# Mutating a nanobody against a CPCC domain protein

The target was a cysteine-rich CPCC domain-containing protein from Xanthomonadales.

Target sequence: MGWFDRLGKPRKVPHWRQFRDRFFCPCCDLPTLRSRGSFGICTICFWEDDGQDSADADEVRGGPNHDYSLTEARRNFAAHRTLYRPEDRRAFARKMERDAHKVVVIAALRRALQSNSLDDWAAAQQAKAEFDTAILGDAQ

Starting nanobody, numbered sequentially along its chain: EVQLVESGGGLVQTGDSLRLSCAASGSSFSVNPVAWFRQAPGKQRELVARVYTDGSTFYADFAKVRFTISRDTAKQTVYLQMSSLRPEDTAVYYCAVLEGGDYYWGQGTQVTVSS

Folding the sequences together gives this model.
């Protein structure tokens, strides 16, 4: 698809940050997303990417991220490695079940960012794939 | 892999009710969130409702009062019950399962609400 609106004018394309074949999640700032604005869920912080970013971070949209703004989600992630408030007990408790595994995956992603090494990236992607399988399979 | 079969769309009049169904083969519905989205002509696709594996739900503001998402675990089926339909609800409705962090979409079912 071309980047033109219905009036034939060039459409502005968001300048999404990338690292290799991933986009950065706007909440946790890790390279976890395959695309932006497609409602995928970052399995590290559980932010659902509706396209919100820094320019509208204070907005509470009421969509799949409920009553969280991106600004609050970022603060919660910094404090607890999840967008959820501790008082959101069910979601928060489920998050803590694999927190130690998440810490390892986050460290692997950050090492790959720092080193910019293909080997470190491959290891991080494998670790994340294993984590994703575990976190999504535990939904029973 | 998951295969999604949507049904229940059609042409209805303002004020009618309609139930959409989404059936999946395999175990994806029992272990993954399932959502309904809709896309009206000329508009972006938007989330309508989602049911999580623990049975909890989310609804967009426009859907909170008039629409109900539910899961029948015995049939591996997710429903969207729509009531008090309005012309503004005219759209293609998509079922989607969230697997591996990404949505996998059905082909969609057309709902058209005439005045």
């Amino acid at each position: 698809m071309g980047w033109f609106d219905r009036l034939g004018k060039p459409r502005k394309v968001p300048h999404w940050r990338q690292f290799r074949d991933r986009f950065f999640c706007p909440c946790c700032d890790l390279p976890t997303l395959r695309s932006r604005g497609s409602f995928g869920i970052c399995t590290i912080c559980f932010w659902e990417d509706d396209g919100q970013d820094s320019a509208d971070a204070d907005e509470v949209r009421g969509g799949p991220n409920h009553d969280y703004s991106l600004t609050e989600a970022r603060r919660n992630f910094a404090a607890h490695r999840t967008l959820y408030r501790p008082e959101d007990r069910r979601a928060f408790a489920r998050k803590m079940e694999r927190d130690a595994h998440k810490v390892v995956v986050i460290a692997a992603l950050r090492r790959a960012l720092q080193s910019n090494s293909l080997d470190d990236w491959a290891a991080a992607q494998q670790a994340k794939a294993e984590f994703d399988t575990a976190i999504l399979g535990d939904a029973q | 892999e998951v295969q999604l079969v949507e049904s229940g769309g059609g042409l209805v009049q303002t004020g009618d009710s309609l139930r959409l169904s989404c059936a999946a083969s395999g175990s994806s519905f029992s272990v993954n969130p399932v959502a309904w989205f809709r896309q009206a002509p000329g508009k972006q696709r938007e989330l309508v409702a989602r049911v999580y594996t623990d049975g909890s739900t989310f609804y967009a503001d426009f859907a909170k009062v008039r629409f109900t998402i539910s899961r029948d675990t015995a049939k591996q089926t997710v429903y969207l019950q729509m009531s008090s339909l309005r012309p503004e609800d005219t759209a293609v409705y998509y079922c989607a399962v969230l697997e591996g962090g990404d949505y996998y979409w059905g082909q969609g079912t057309q709902v058209t609400v005439s005045s």

All structures and binding outcomes here were predicted by a model, not measured at the bench.

## Round 1: Leu98

The first mutation was leucine 98 to isoleucine, in the binder's CDR3. The starting design could not be docked reliably, so its residues had no known partners. Introduced into the binder, isoleucine compromised predicted affinity. The variant's placement was also uncertain, leaving no contacts to explain the loss.

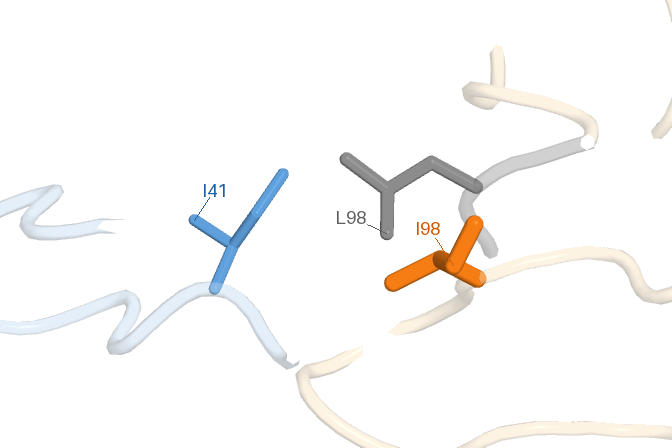
Leucine 98 to isoleucine near target Ile41, with the old side chain gray, the new one orange and the target blue. Each close-up shows one of several predicted models, with close polar atoms joined by dashes; the description keeps to bonds found in a majority of the models.

## Round 2: Arg50, Ser56 and Gly101

This round combined arginine 50 to asparagine and serine 56 to arginine in CDR2 with glycine 101 to aspartate in CDR3. Our model estimated that the trio diminished binding. No dependable pose emerged, and no single mutation could be blamed.

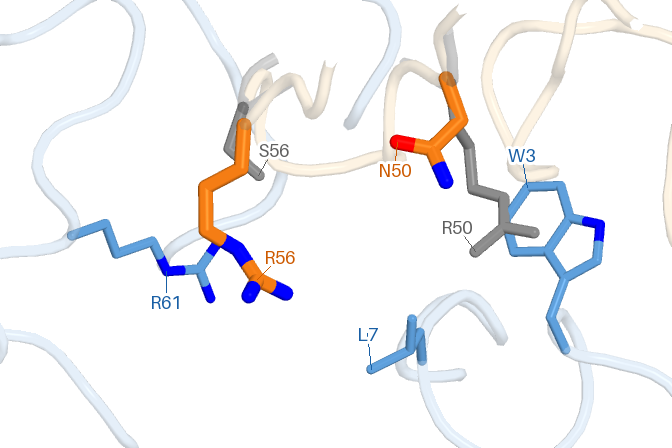
Arginine 50 to asparagine and serine 56 to arginine near target Trp3, Leu7 and Arg61, with the old binder overlaid on the new pose.

## Round 3: Phe58

Phenylalanine 58 to tyrosine added a hydroxyl to a CDR2 ring with no established partner. Predicted binding remained comparable. Tyr58 lay against target Gly63, Pro64 and His66 and hydrogen-bonded to the Gly63 backbone. That loop seemed to accommodate the ring, but the starting design remained the incumbent.

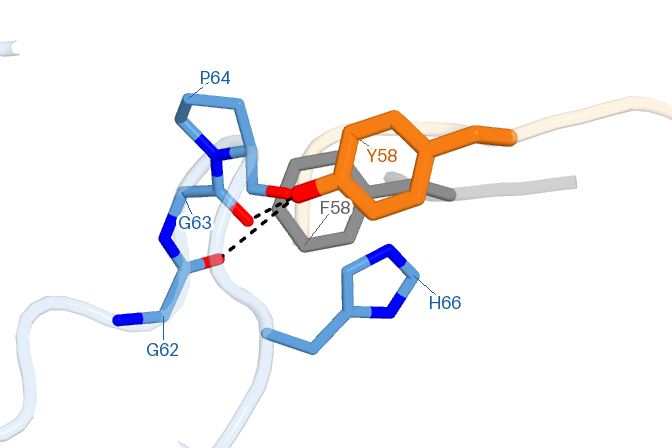
Phenylalanine 58 to tyrosine beside target Gly62, Gly63, Pro64 and His66.

## Round 4: Thr53

Threonine 53 to histidine put a polar ring in CDR2, where contacts were undefined. The bottom line was that predicted binding was unaffected. The pose stayed unresolved, and histidine was not kept.

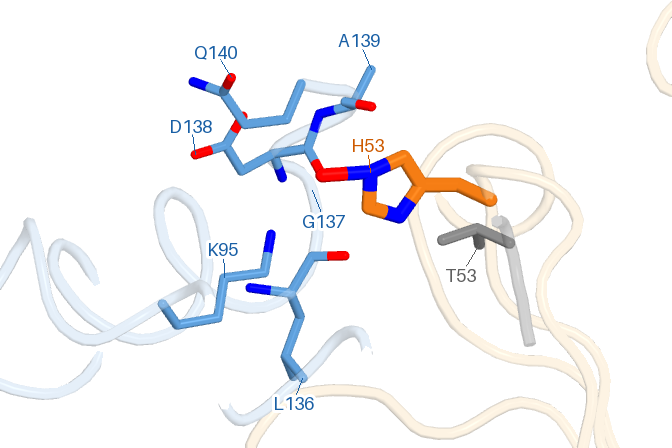
Threonine 53 to histidine near target Lys95 and Leu136 through Gln140.

## Round 5: Arg50

Arginine 50 to histidine replaced a long, positive CDR2 side chain, its partners unknown, with a shorter, mostly neutral one. The mutation gave a weaker predicted affinity. Arginine's reach or charge may have mattered, though no reliable pose confirmed this.

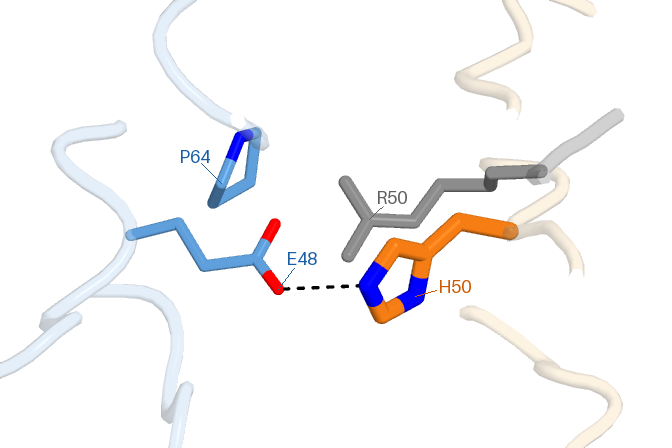
Arginine 50 to histidine near target Glu48 and Pro64.

## Round 6: Arg50, Leu98 and Gly101

Arginine 50 to lysine in CDR2 came with leucine 98 to valine and glycine 101 to isoleucine in CDR3, all at positions without assigned contacts. Our model estimated that they reduced binding. Lysine preserved the charge, but with three mutations and uncertain docking, the cause stayed open.

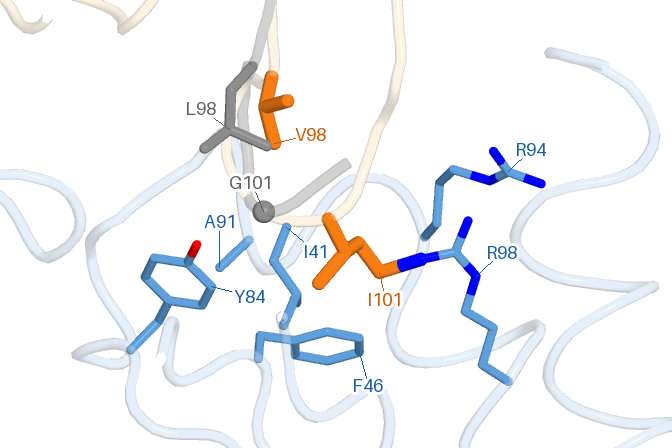
Glycine 101 to isoleucine and leucine 98 to valine near target residues including Ile41, Phe46 and Tyr84, with the old binder overlaid on the new pose.

## Round 7: Ser56

Serine 56 to glycine removed a small CDR2 side chain of unknown role. Modelled binding stayed about level. Gly56 made no lasting contact with the target, and the tie suggested that serine had contributed little. The incumbent stood.

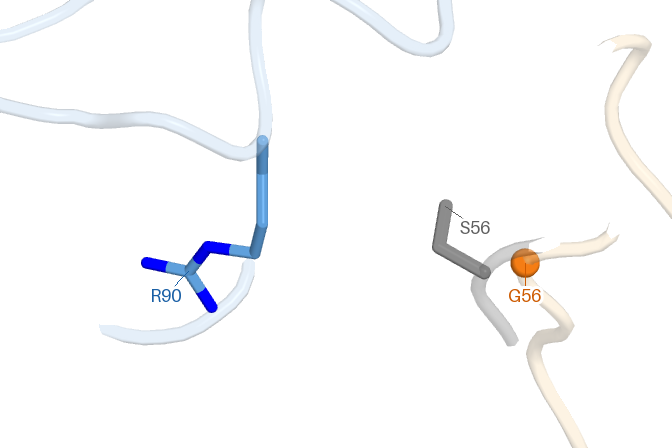
Serine 56 to glycine near target Arg90.

## Round 8: Leu98

Leucine 98 to valine was next tried alone, in the still unplaced CDR3. The bottom line was poorer predicted binding, again without a trustworthy pose. Valine and isoleucine both branch right beside the backbone, so this position may have preferred leucine's shape.

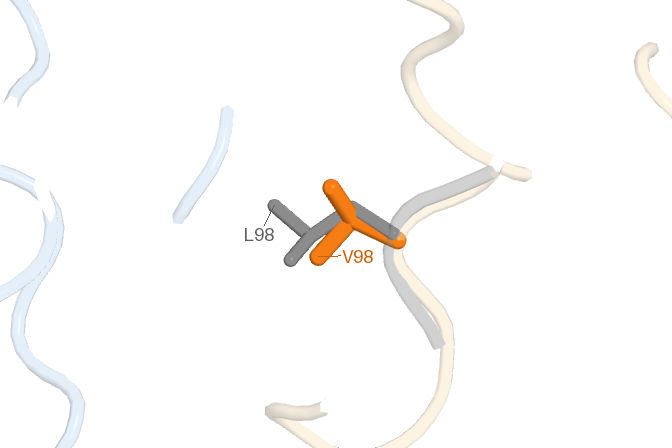
Leucine 98 to valine, with the old binder overlaid on the new pose and no target residue close enough to draw.

## Round 9: Gly100

Glycine 100 to tryptophan put the largest side chain at a CDR3 position with no known partner. With it, predicted affinity was compromised. The complex remained ill-defined, so crowding or lost loop flexibility were only guesses.

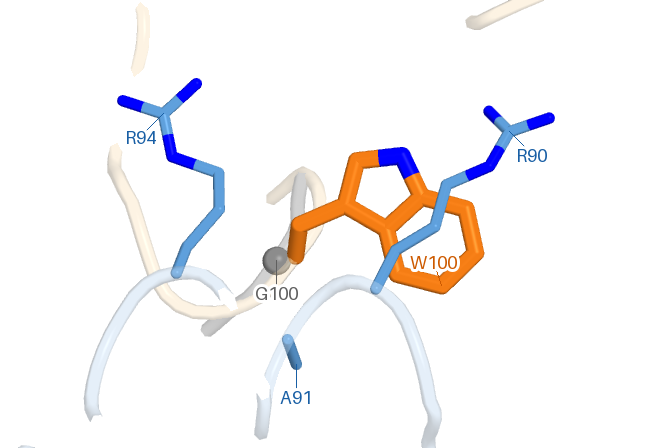
Glycine 100 to tryptophan near target Arg90, Ala91 and Arg94, with the old binder overlaid on the new pose.

## Round 10: Tyr52

Tyrosine 52 to leucine swapped a CDR2 ring, its contacts unresolved, for a smaller aliphatic group. Our model estimated that this boosted binding, and the variant became the incumbent. The binder now had a definable pose, although Leu52 itself held no consistent target contact. Removing the bulky ring may have let neighboring residues settle.

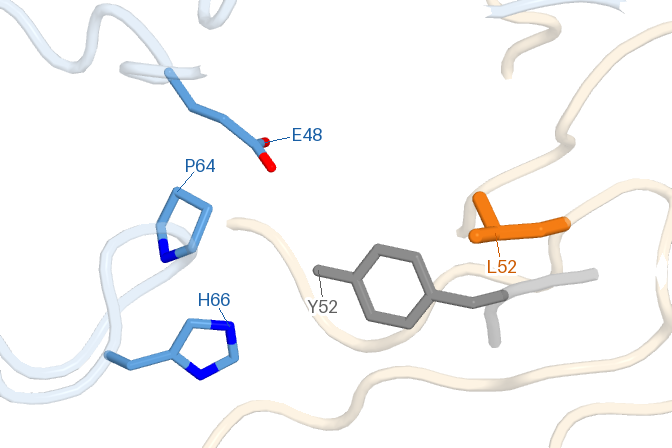
Tyrosine 52 to leucine near target Glu48, Pro64 and His66.

## Round 11: Asp54, Phe58 and Gly100

Aspartate 54 to glutamate and phenylalanine 58 to valine in CDR2 joined glycine 100 to asparagine in CDR3. Asp54 had no regular partner, Phe58 rested on target Gly63, Pro64 and His66, and Gly100 grazed target Asp132 and Leu136.

Predicted binding deteriorated sharply, and the pose became unreliable. Losing the ring against the target's loop was a plausible cause, but the mutations could not be separated.

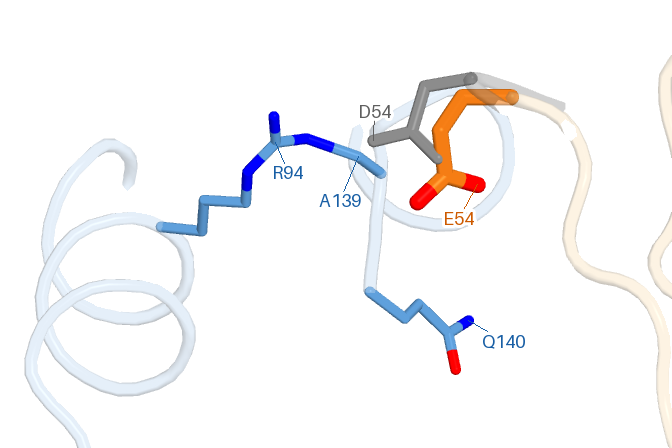
Aspartate 54 to glutamate near target Arg94, Ala139 and Gln140.

## Round 12: Thr53

Threonine 53 to glycine changed a CDR2 residue that touched target Gly137 and hydrogen-bonded to the backbone of target Asp138. The bottom line was weaker predicted binding, with no dependable placement. Glycine may have cost those contacts or left the loop too flexible.

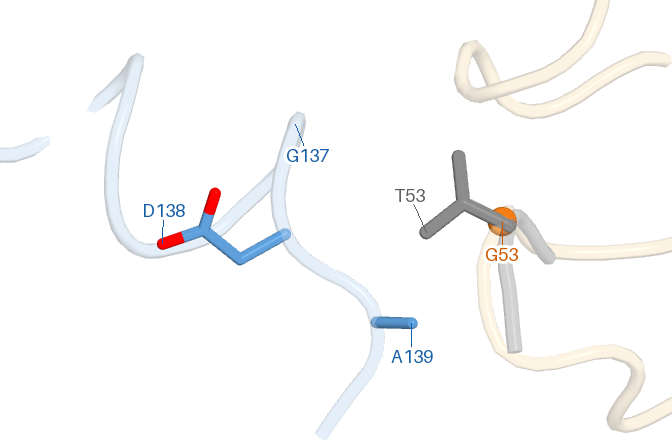
Threonine 53 to glycine near target Gly137, Asp138 and Ala139, with the variant overlaid on the earlier pose.

## Round 13: Thr53

Threonine 53 to isoleucine altered the same contact with target Gly137 and Asp138, keeping the branch but dropping the hydroxyl. Introduced into the binder, it improved predicted affinity and was carried forward.

Ile53 only brushed target Leu136, so the hydrogen bond appeared dispensable. Since glycine had lost and histidine had tied in the starting design, some bulk, ideally branched and nonpolar, may have steadied CDR2.

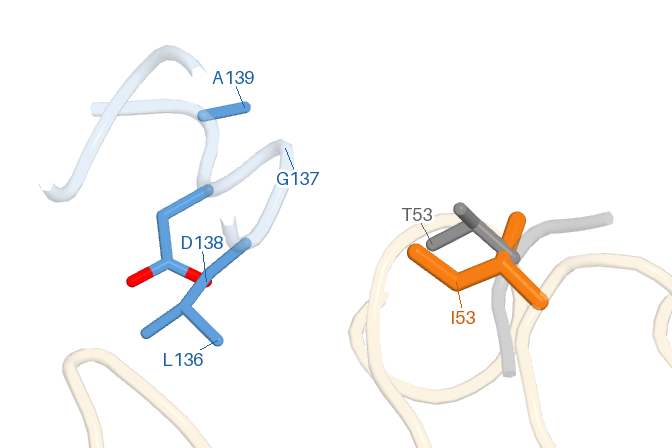
Threonine 53 to isoleucine near target Leu136, Gly137, Asp138 and Ala139.

## Round 14: Ser56, Phe58 and Glu99

Serine 56 to aspartate and phenylalanine 58 to tyrosine in CDR2 came with glutamate 99 to serine in CDR3. Ser56 skimmed target Ala91, Phe58 lay against target Pro64 and His66, and Glu99 had no stable partner. Our model estimated that the set strengthened binding, making it the incumbent.

The pose shifted. Asp56 formed a salt bridge with target Arg90 and a hydrogen bond with target His66, Tyr58 covered target Gly63 and Pro64, and Ser99 stayed unengaged. Elsewhere, binder Leu47 met target Phe39, while binder Arg50 and Asp54 hydrogen-bonded to the backbones of target Pro64 and Ala91, respectively. The new charge pairing was an appealing explanation, but Asp56 was never tested alone.

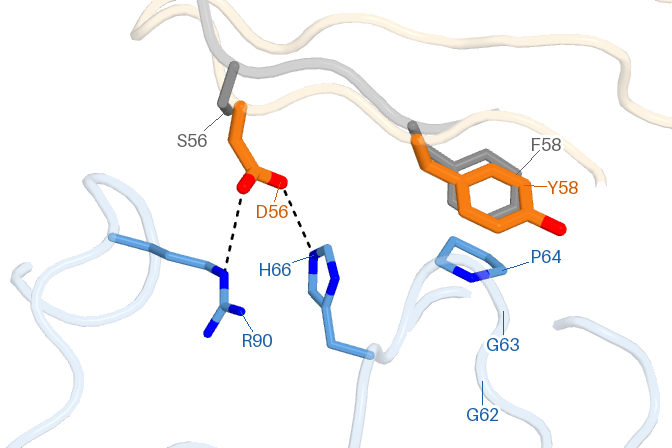
Phenylalanine 58 to tyrosine and serine 56 to aspartate near target Gly63, Pro64, His66 and Arg90, with the old binder overlaid on the new pose.

## Round 15: Asp54

Aspartate 54 to valine replaced the CDR2 residue that leaned on target Ala91 and hydrogen-bonded to its backbone. Predicted binding fell steeply, and the mutation was discarded.

Val54 found no lasting partner, and the pose moved. Binder Arg50 lost its bond to target Pro64, and binder Asp102 traded a salt bridge with target Arg34 for a hydrogen bond to target Ser35. Binder Ile53 gained contact with target Gly137. A short, acidic side chain at 54 may have helped hold the whole binder in register.

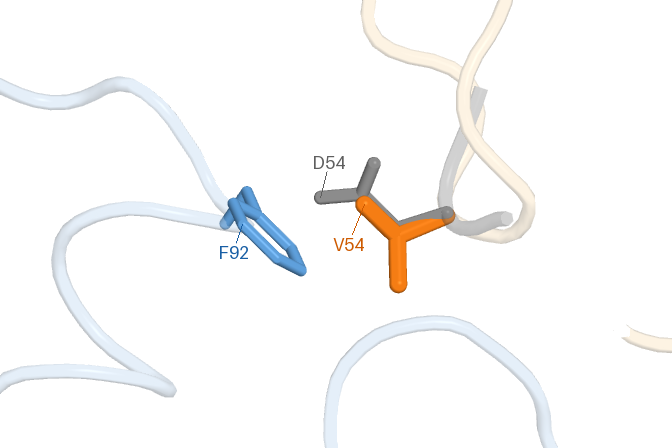
Aspartate 54 to valine near target Phe92, with the old binder overlaid on the new pose.

## Round 16: Asn32 and Val34

Asparagine 32 to threonine and valine 34 to threonine changed CDR1 residues that did not consistently reach the target. The bottom line was improved predicted binding, and both were kept.

Neither threonine engaged the target, so the effect was probably indirect. Binder Leu52 moved from target Phe92 to Ile41, binder Asp54 left target Ala91, and binder Asp56 came close to the like-charged target Glu48. These changes did not clearly explain the gain.

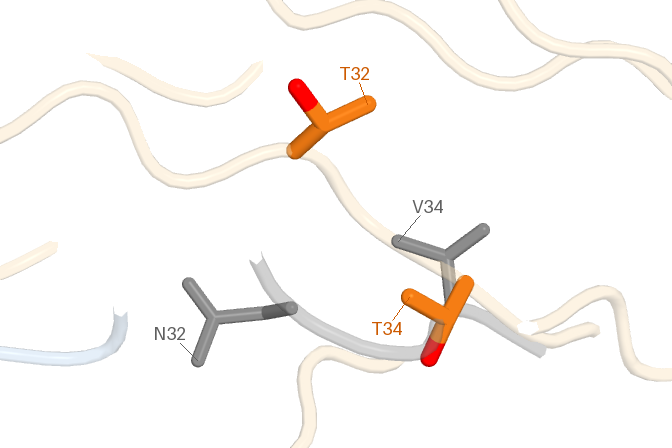
Asparagine 32 to threonine and valine 34 to threonine, with the old binder overlaid on the new pose and no target residue close enough to draw.

## What the predictions favor

The round 16 design was the best overall, carrying Thr32, Thr34, Leu52, Ile53, Asp56, Tyr58 and Ser99. Its predicted binding was far better than the start's, though confidence in its interface was only moderate.

Final sequence: EVQLVESGGGLVQTGDSLRLSCAASGSSFSVTPTAWFRQAPGKQRELVARVLIDGDTYYADFAKVRFTISRDTAKQTVYLQMSSLRPEDTAVYYCAVLSGGDYYWGQGTQVTVSS

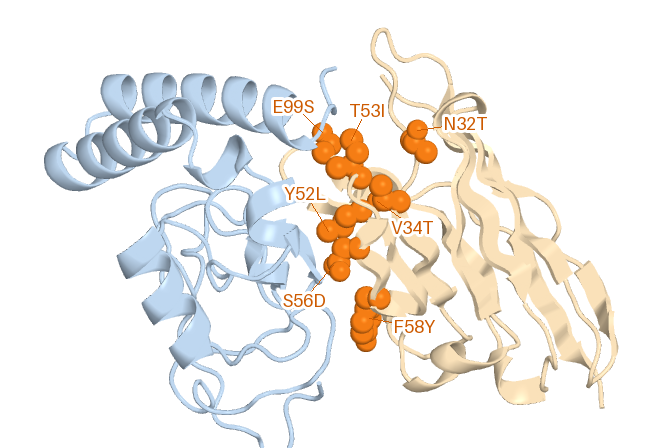
The final complex, with the target pale blue, the binder pale orange and side chains that differ from the start as orange spheres.

The predictions favored acidic binder residues facing the target's arginines: Asp54 with Arg94, Asp56 with Arg90, and Asp102 with Arg34. Binder Arg50 supplied the opposite charge for target Glu48 and bonded to the target's Pro64 backbone. Binder Asp56 also bonded to target His66, though its closeness to Glu48 was a possible liability.

Hydrophobic and aromatic groups made up much of the rest. Binder Leu52 and Leu98 met target Ile41, framework Leu47 and CDR3 Tyr103 met target Phe39, and binder Tyr58 covered target Gly63 and Pro64. In CDR3, Gly100 hydrogen-bonded through its backbone to target Asp138, and Gly101 paired backbone to backbone with target Ile41.

Among single mutations, the predictions went against histidine at binder position 50, glycine at 53, valine at 54, isoleucine or valine at 98, and tryptophan at 100. They favored leucine over tyrosine at 52 and isoleucine at 53, with the CDR3 glycines and the charged partners left in place.